A phenylalanine at the end of a helix is the landmark of this site, lying among charged and greasy helical neighbours just before a loop. It belongs to our target, a RapZ C-terminal domain-containing protein from Lentzea, possibly just one domain of it. The binder is a nanobody. Every structure and outcome here is a computed prediction, and none comes from an assay.

Target sequence: MKNTVLYRLISFSYLHNQPPEADLLFDVRRTMHEPPVFAGDLAGVDGRDHEVQQAVMAHPTAEAVVHLGTVFADTMSFQDKSCVIAIGCSHGRHRSVALVERLASELARFGLPTDVRHMRLELLENPPAGGGVG

Starting nanobody: QVQLVESGGGVVQAGGSLRLSCAASGSLSIHRVMAWYRQAPGNVRRLVAAIRARNGKTNYEDSVRGRFTISRDNAENTVSLQMNSLKPEDTAIYYCNVRQLDLTRIGPIESWGQGTQVTVSS

Modelled complex:
């Protein structure tokens, strides 16, 4: 049986997660300010929401991150190798999640199957034992 | 820019076969995927099959798996769709597509053919 090569995409929070091991890591804290709408109209949703993704992708750095991540993953596929791409922002709810979702969408259009993990959202949905919901 | 020329559509009886072909020319990137999409009347355009130009790996919509085969030529400029065991539900306009990344510009470049009609009669 041949291995199915999956491209692993991870979003995380520099405030709430340990940065994961990755082959390519994008830190967007300095290069992408958080749009004000994330404190207002979109505060109740995360980067899996299409409206959040639209707001994030309006920043020119966002398109560059998705482009470069896709080129990297496609290049790894020439060698039949997978990779891990991680994207981190401060809170791990909007920017990094949206970028991973858009990167996953682009890789799917290139026929590259993905495994997506949103580390901050996992903590929010499944808080650690003995920890409070915050 | 990329130009796409499609051929091979037509009318066929249920259970029959057709082969679609699409020749791509222009500025082709090593980071490209070539695909066939289809659109039935009143529906959105949907992916049927895709092939990555460099390594030949393929992806198929579930309803065509085992019946349709996407392939590419040795130069990676022509993509074909062999359609076997055709059903009336396969009736649609079929579109050739190239999606690629250019290392000199940000963002994908996507090109579409004009479409070719496939009609499967019962």
């Amino acid at each position: 049986m041949k291995n199915t090569v999956l491209y692993r995409l991870i979003s995380f929070s520099y405030l709430h997660n340990q940065p994961p091991e990755a082959d390519l890591l994008f830190d967007v804290r300095r290069t992408m300010h958080e749009p004000p709408v994330f404190a207002g109209d979109l505060a109740g949703v995360d980067g899996r929401d299409h409206e959040v993704q639209q707001a994030v992708m309006a920043h020119p750095t966002a398109e560059a991150v998705v482009h470069l991540g896709t080129v990297f993953a496609d290049t790894m596929s020439f060698q039949d190798k997978s990779c891990v791409i991680a994207i981190g922002c401060s809170h791990g709810r909007h920017r990094s999640v949206a970028l991973v979702e858009r990167l996953a969408s682009e890789l799917a259009r290139f026929g590259l199957p993905t495994d997506v993990r949103h580390m901050r959202l996992e903590l929010l949905e499944n808080p650690p034992a003995g920890g409070g919901v915050g | 820019q990329v130009q796409l020329v499609e051929s091979g559509g037509g009318v066929v009886q249920a259970g029959g076969s057709l082969r679609l072909s699409c020749a791509a020319s222009g500025s082709l990137s090593i980071h490209r995927v070539m695909a066939w999409y289809r659109q039935a009347p009143g529906n959105v355009r949907r992916l049927v099959a895709a092939i990555r130009a460099r390594n030949g790996k393929t992806n198929y919509e579930d309803s065509v798996r085992g019946r349709f085969t996407i392939s590419r030529d040795n130069a990676e400029n022509t993509v074909s769709l062999q359609m076997n065991s055709l059903k009336p539900e396969d009736t649609a306009i079929y579109y050739c597509n190239v999606r690629q990344l250019d290392l000199t510009r940000i963002g994908p470049i996507e090109s579409w053919g004009q479409g070719t009609q496939v009609t499967v009669s019962s």

Numbering is sequential along each chain, not by an antibody scheme. The landmark is target F110, met by the binder's V33 in CDR1, R52 in CDR2, and R99 and L101 in CDR3. Each trial modifies the reference, the best design so far, and is compared with it. We begin with the starting nanobody as the reference.

## Trial 1: Positions 104 and 106

Do T to E at position 104 and I to L at position 106 weaken or strengthen binding? Prediction: they weaken it greatly.

In CDR3, T104 has no lasting target contact, while I106 rests against target E63, A64 and H67. The variant cannot be placed reliably. Added charge or altered branching could be responsible, and neither replacement is kept.

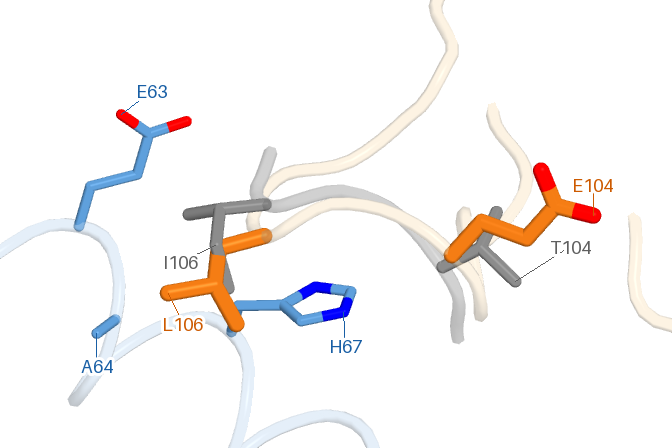
Replacements at 104 and 106 with target E63, A64 and H67, showing old side chains in gray, new in orange and target residues in blue. The close-ups each come from a single predicted structure, whose polar contacts are dashed; a bond that most other predictions lack is treated as absent in the text.

## Trial 2: Position 33

What affinity change is expected from V to P at position 33? Prediction: a decrease.

The binder's V33 gives target F110 a hydrophobic partner. With proline, the binding arrangement is uncertain. Proline restricts the backbone and lacks an amide hydrogen, so it may distort CDR1. Valine stays.

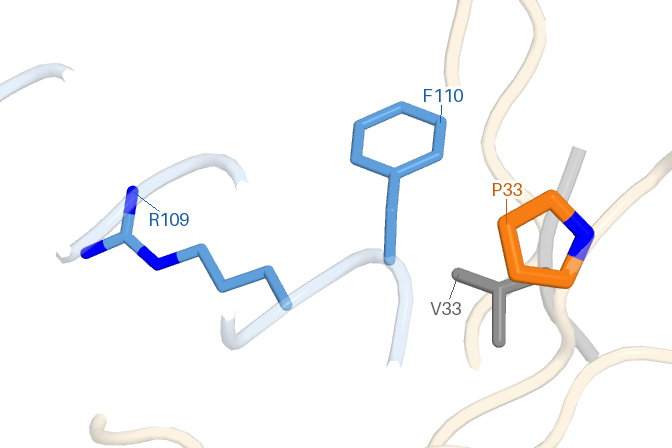
V to P at position 33, with target R109 and F110.

## Trial 3: Position 106

Does I to T at position 106 improve binding? Prediction: no, it makes binding worse.

Threonine retains isoleucine's branching but is shorter and polar. No dependable complex emerges, perhaps because it covers the patch around target A64 and H67 poorly. The reference stands.

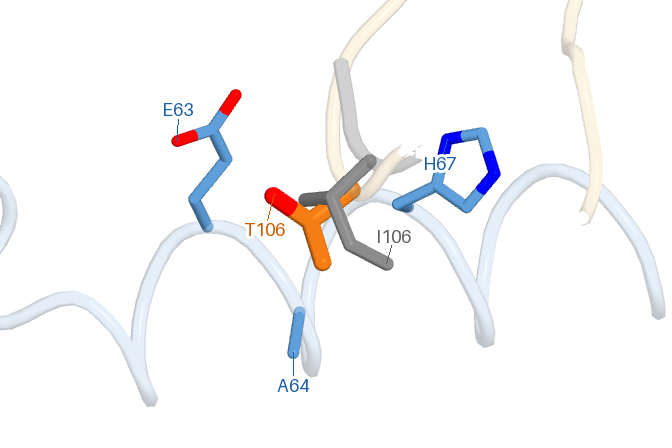
I to T at position 106, with target E63, A64 and H67.

## Trial 4: Position 107

After G to L at position 107, does the nanobody bind more or less avidly? Prediction: less avidly, it seems.

The backbone of G107 in CDR3 hydrogen-bonds to target H67. The leucine variant has no trustworthy placement. A side chain may crowd this spot or forbid a bend that glycine allows, and glycine remains.

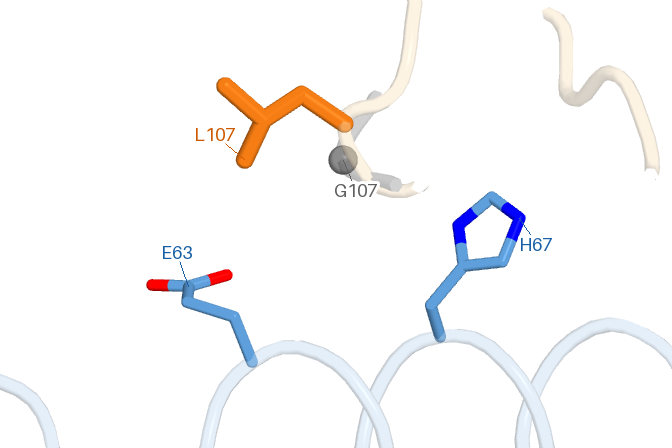
G to L at position 107, with target E63 and H67.

## Trial 5: Positions 33 and 101

Do V to W at position 33 and L to N at position 101 weaken or strengthen binding? Prediction: they weaken it sharply.

Both original residues touch target F110, and the binder's L101 also reaches target H67, T70 and V71. The variant's position is unresolved. Tryptophan may be too bulky, asparagine too polar, or both. Neither is adopted.

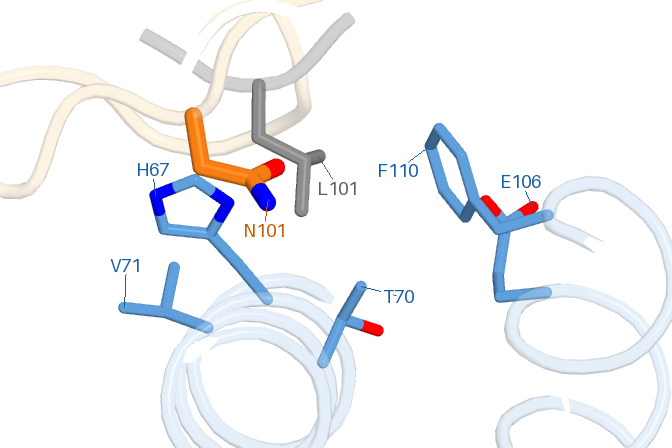
L to N at position 101, with target H67, T70, V71, E106 and F110.

## Trial 6: Position 54

What affinity change is expected from R to G at position 54? Prediction: an increase.

R54 in CDR2 leans on target F78, which glycine only grazes. Losing contact does not explain a gain, though glycine may let the loop turn more comfortably. This variant becomes the reference.

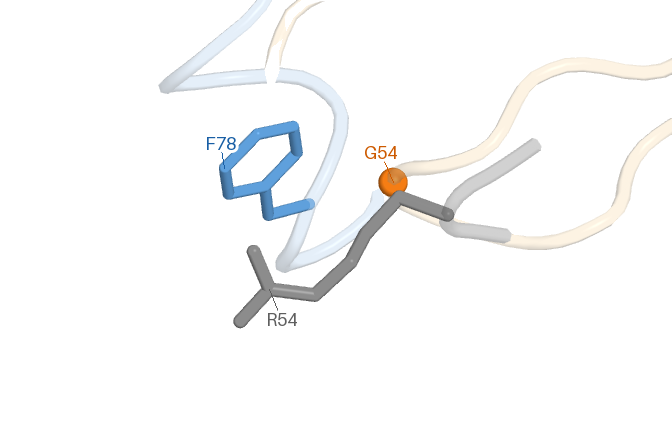
R to G at position 54, with target F78.

## Trial 7: Positions 55 and 99

Do N to Q at position 55 and R to Q at position 99 improve binding? Prediction: no, they make it much worse.

The binder's N55 hydrogen-bonds to target D80 and the backbone of target S77. Its R99 forms a salt bridge with target E106 and lies against R109 and F110. With both changed, no convincing complex forms in the model. We cannot divide the blame, and both are discarded.

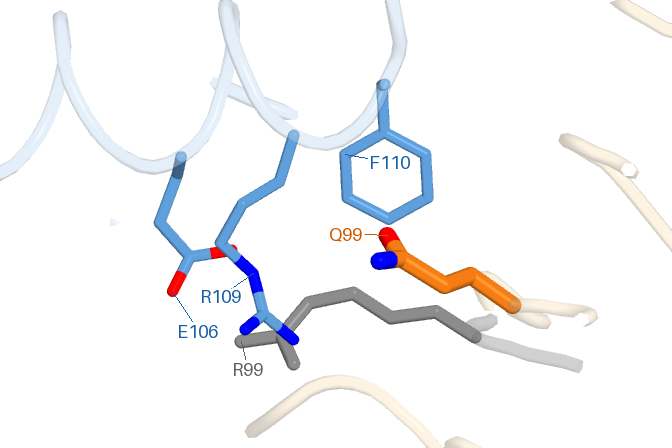
R to Q at position 99, with target E106, R109 and F110.

## Trial 8: Positions 99 and 103

After R to W at position 99 and L to H at position 103, is binding more or less avid? Prediction: apparently neither.

Tryptophan replaces the salt bridge to target E106 with a hydrogen bond, still covers R109 and F110, and removes a positive charge beside R109. The binder's own E110 now pairs with that arginine. Meanwhile, histidine gives up leucine's contact with target V71. A gain and a loss may cancel; the reference is unchanged.

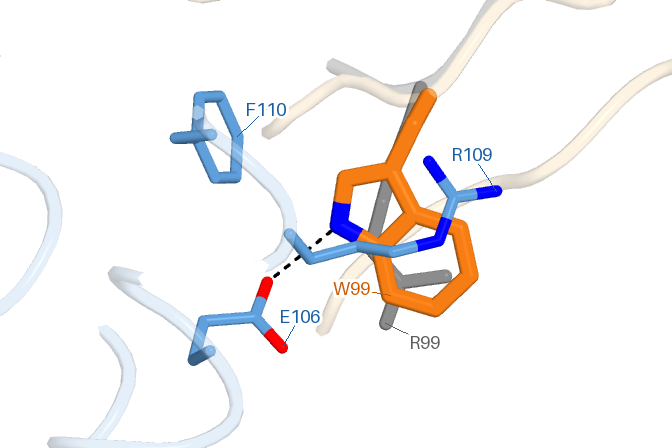
R to W at position 99, with target E106, R109 and F110.

## Trial 9: Position 106

Does I to H at position 106 weaken or strengthen binding? Prediction: it weakens it.

A flat, polar ring replaces the aliphatic chain beside target E63, A64 and H67, and the docking becomes doubtful. As with threonine, a poorer hydrophobic fit is plausible. Isoleucine stays.

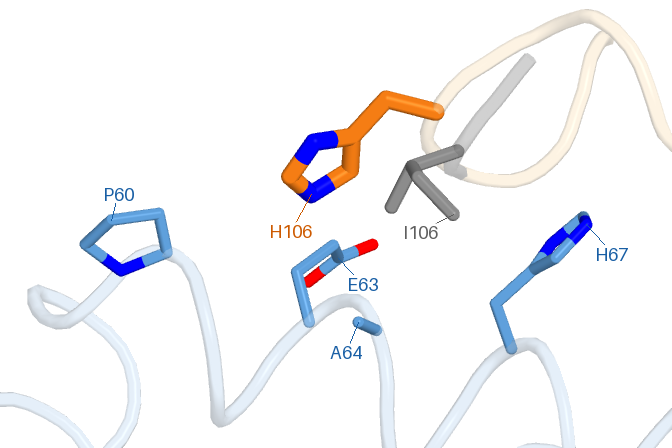
I to H at position 106, with target P60, E63, A64 and H67.

## Trial 10: Position 57

What affinity change is expected from K to I at position 57? Prediction: a decrease.

K57 in CDR2 forms a salt bridge with target D80; isoleucine merely brushes target S77, G111 and P113. CDR1 contacts also shift: I30 leaves target F78, and H31 loses target V71 and its hydrogen bond to D74. New contacts, including binder R32 with target D74 and F110, apparently fail to compensate. The replacement is dropped.

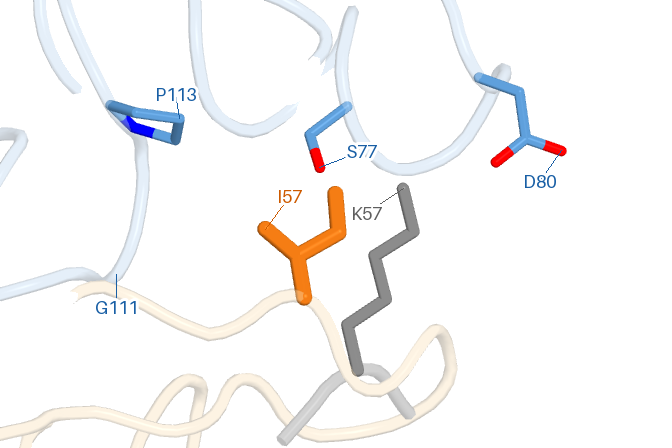
K to I at position 57, with target S77, D80, G111 and P113.

## Trial 11: Position 100

Does Q to V at position 100 improve binding? Prediction: no, it is roughly neutral.

Q100 in CDR3 only skims target F110, and valine makes no persistent contact. The binder's R52 also slips off target G111. Position 100 seems to contribute little, and we retain glutamine.

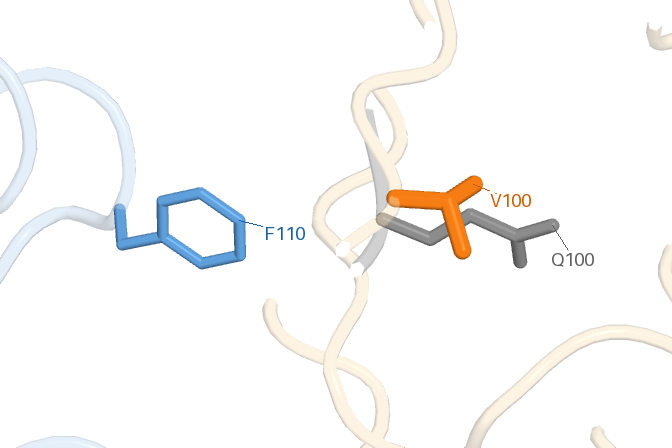
Q to V at position 100, with target F110.

## Trial 12: Position 99

After R to Y at position 99, is binding more or less avid? Prediction: more avid, it seems.

Tyrosine trades the salt bridge to target E106 for a hydrogen bond and sits against E106, R109 and F110. Binder E110 again pairs with target R109. A neutral ring probably suits this spot because it preserves polar and nonpolar contact without repelling R109. This is the new reference.

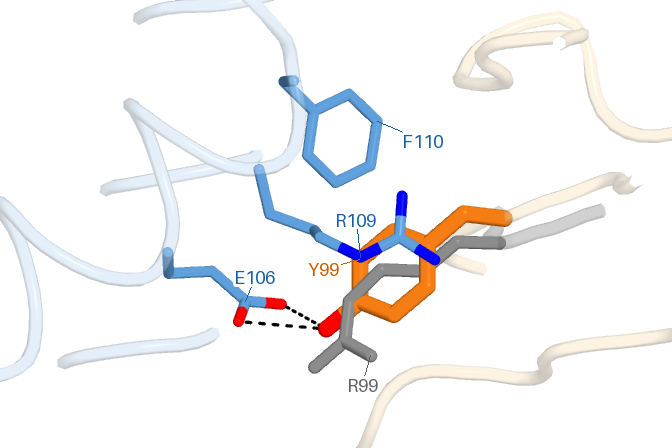
R to Y at position 99, with target E106, R109 and F110.

## Trial 13: Positions 52 and 97

Do R to L at position 52 and N to L at position 97 weaken or strengthen binding? Prediction: they weaken it.

In this reference, R52 lies along target G111 and L112; leucine meets F110 and G111 instead. At the base of CDR3, replacing N97 removes a hydrogen bond to target R109. Binder N55 and K57 also lose their bonds to target S77 and D80, respectively. No single cause is isolated, and the reference holds.

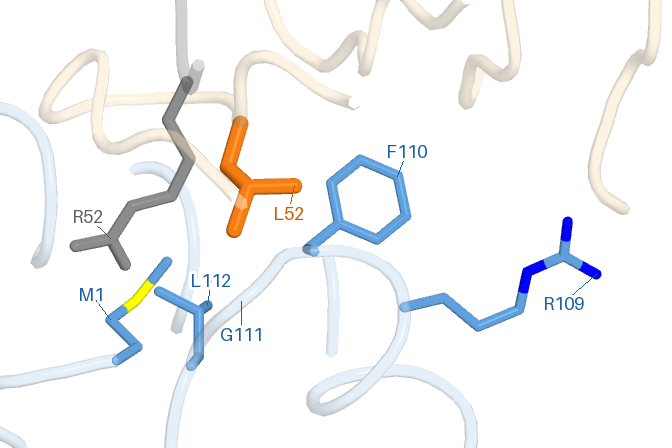
R to L at position 52, with target M1, R109, F110, G111 and L112.

## Trial 14: Positions 52 and 102

What affinity change is expected from R to T at position 52 and D to E at position 102? Prediction: an increase.

Threonine touches target F110 rather than G111 and L112. Glutamate preserves the backbone hydrogen bond from position 102 to target H67. The same N55 and K57 bonds vanish as in trial 13, so they appear dispensable here. The contacts do not explain the gain, but both replacements enter the reference.

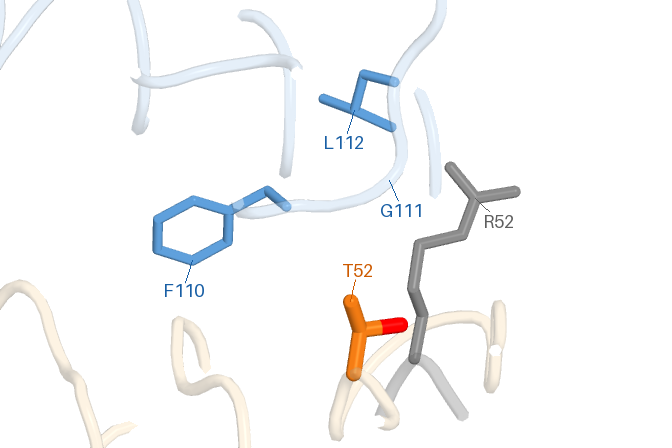
R to T at position 52, with target F110, G111 and L112.

## Trial 15: Position 106

Does I to R at position 106 improve binding? Prediction: no, it makes binding worse.

Arginine gains a salt bridge to target E63 but abandons isoleucine's contacts with A64, H67 and L68. Binder G107 also loses its backbone bond to H67. The charge pair seems a poor exchange for a snug fit, and isoleucine remains.

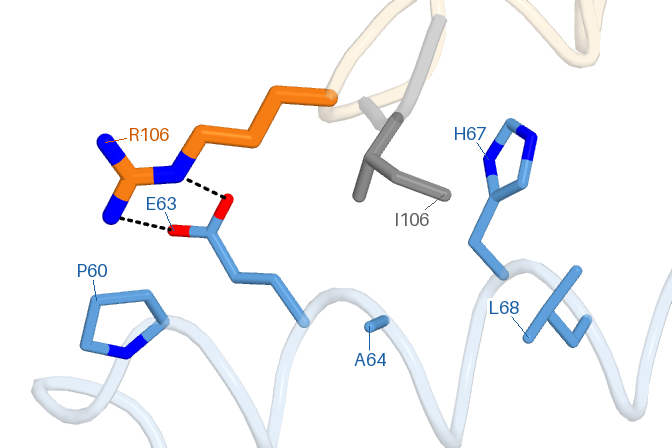
I to R at position 106, with target P60, E63, A64, H67 and L68.

## Trial 16: Positions 52 and 57

After T to N at position 52 and K to A at position 57, is binding more or less avid? Prediction: more avid, it seems.

Where threonine simply touches target F110, asparagine hydrogen-bonds to its backbone and to target D74. Alanine nestles against target G111, which lysine scarcely reaches, and binder N55 settles against target S77. Shorter reach at 57 and new bonds at 52 may both help. The pair joins the reference.

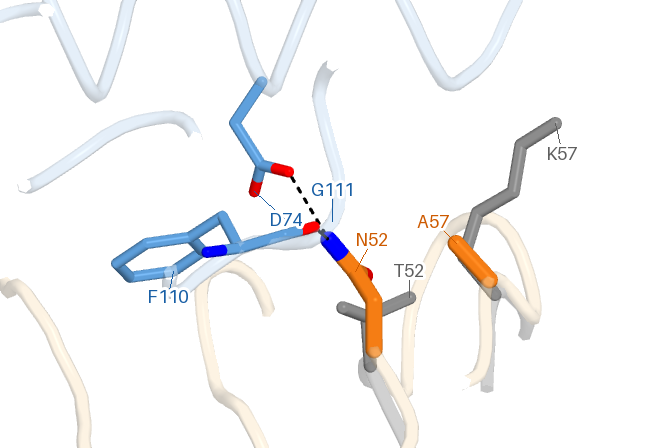
T to N at position 52 and K to A at position 57, with target D74, F110 and G111.

## Trial 17: Position 110

Does E to L at position 110 of the binder weaken or strengthen binding? Prediction: neither; it is steady.

This CDR3 glutamate forms a salt bridge with target R109, while leucine finds no stable partner. The bridge therefore seems worth little, and is unlikely to account for the gain in trial 12. Glutamate stays.

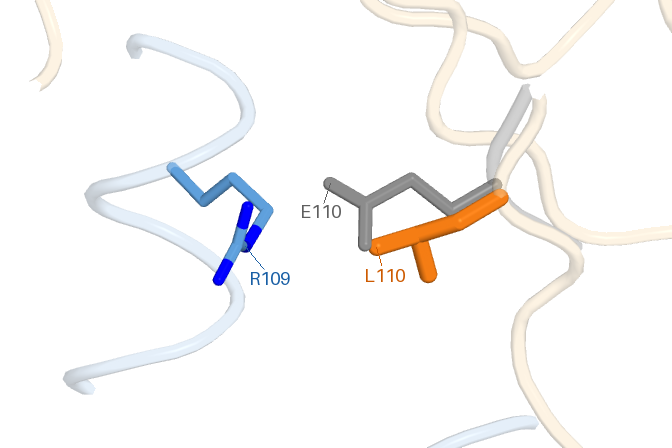
E to L at binder position 110, with target R109.

## Trial 18: Position 101

What affinity change is expected from L to M at position 101? Prediction: none to speak of.

Methionine keeps leucine's contacts with target H67, T70 and F110, exchanging V71 for E106. A similarly sized hydrophobic chain appears to serve equally well. Leucine is retained.

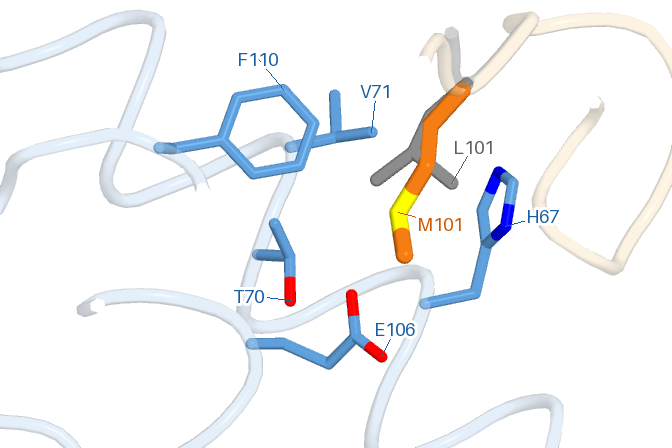
L to M at position 101, with target H67, T70, V71, E106 and F110.

## What the target wants

The best design comes from trial 16, carrying N52, G54, A57, Y99 and E102. Its modelled interface is confident, and it is predicted to bind far better than the start.

Final nanobody: QVQLVESGGGVVQAGGSLRLSCAASGSLSIHRVMAWYRQAPGNVRRLVAAINAGNGATNYEDSVRGRFTISRDNAENTVSLQMNSLKPEDTAIYYCNVYQLELTRIGPIESWGQGTQVTVSS

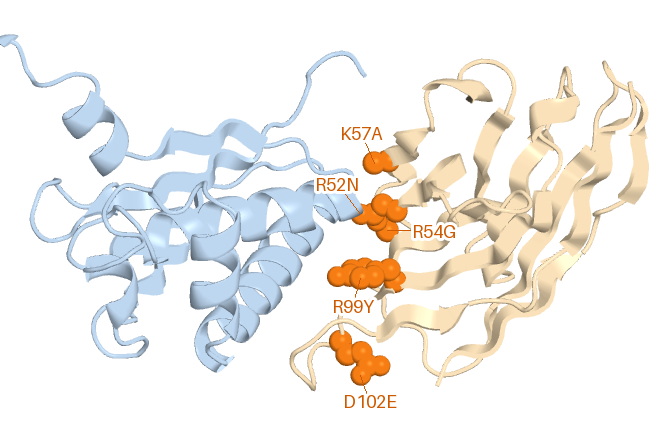
The final complex, with the target pale blue, the binder pale orange and side chains that differ from the start as orange spheres.

The predictions favor surrounding target F110 with valine at binder position 33, tyrosine at 99, and leucine or methionine at 101. Along the helix bearing target H67, they favor isoleucine at 106 and glycine at 107, with the backbone at 102, 105 and 107 supplying hydrogen bonds. The binder's I30, H31 and L103 cover the stretch from target V71 to F78, though none is tested alone.

In CDR2, they favor small residues: glycine at 54, and asparagine at 52 together with alanine at 57. They disfavor proline at 33, isoleucine at 57, leucine at 107, and polar or charged side chains at 106. On this target, a close fit and well-placed hydrogen bonds appear to count for more than added salt bridges.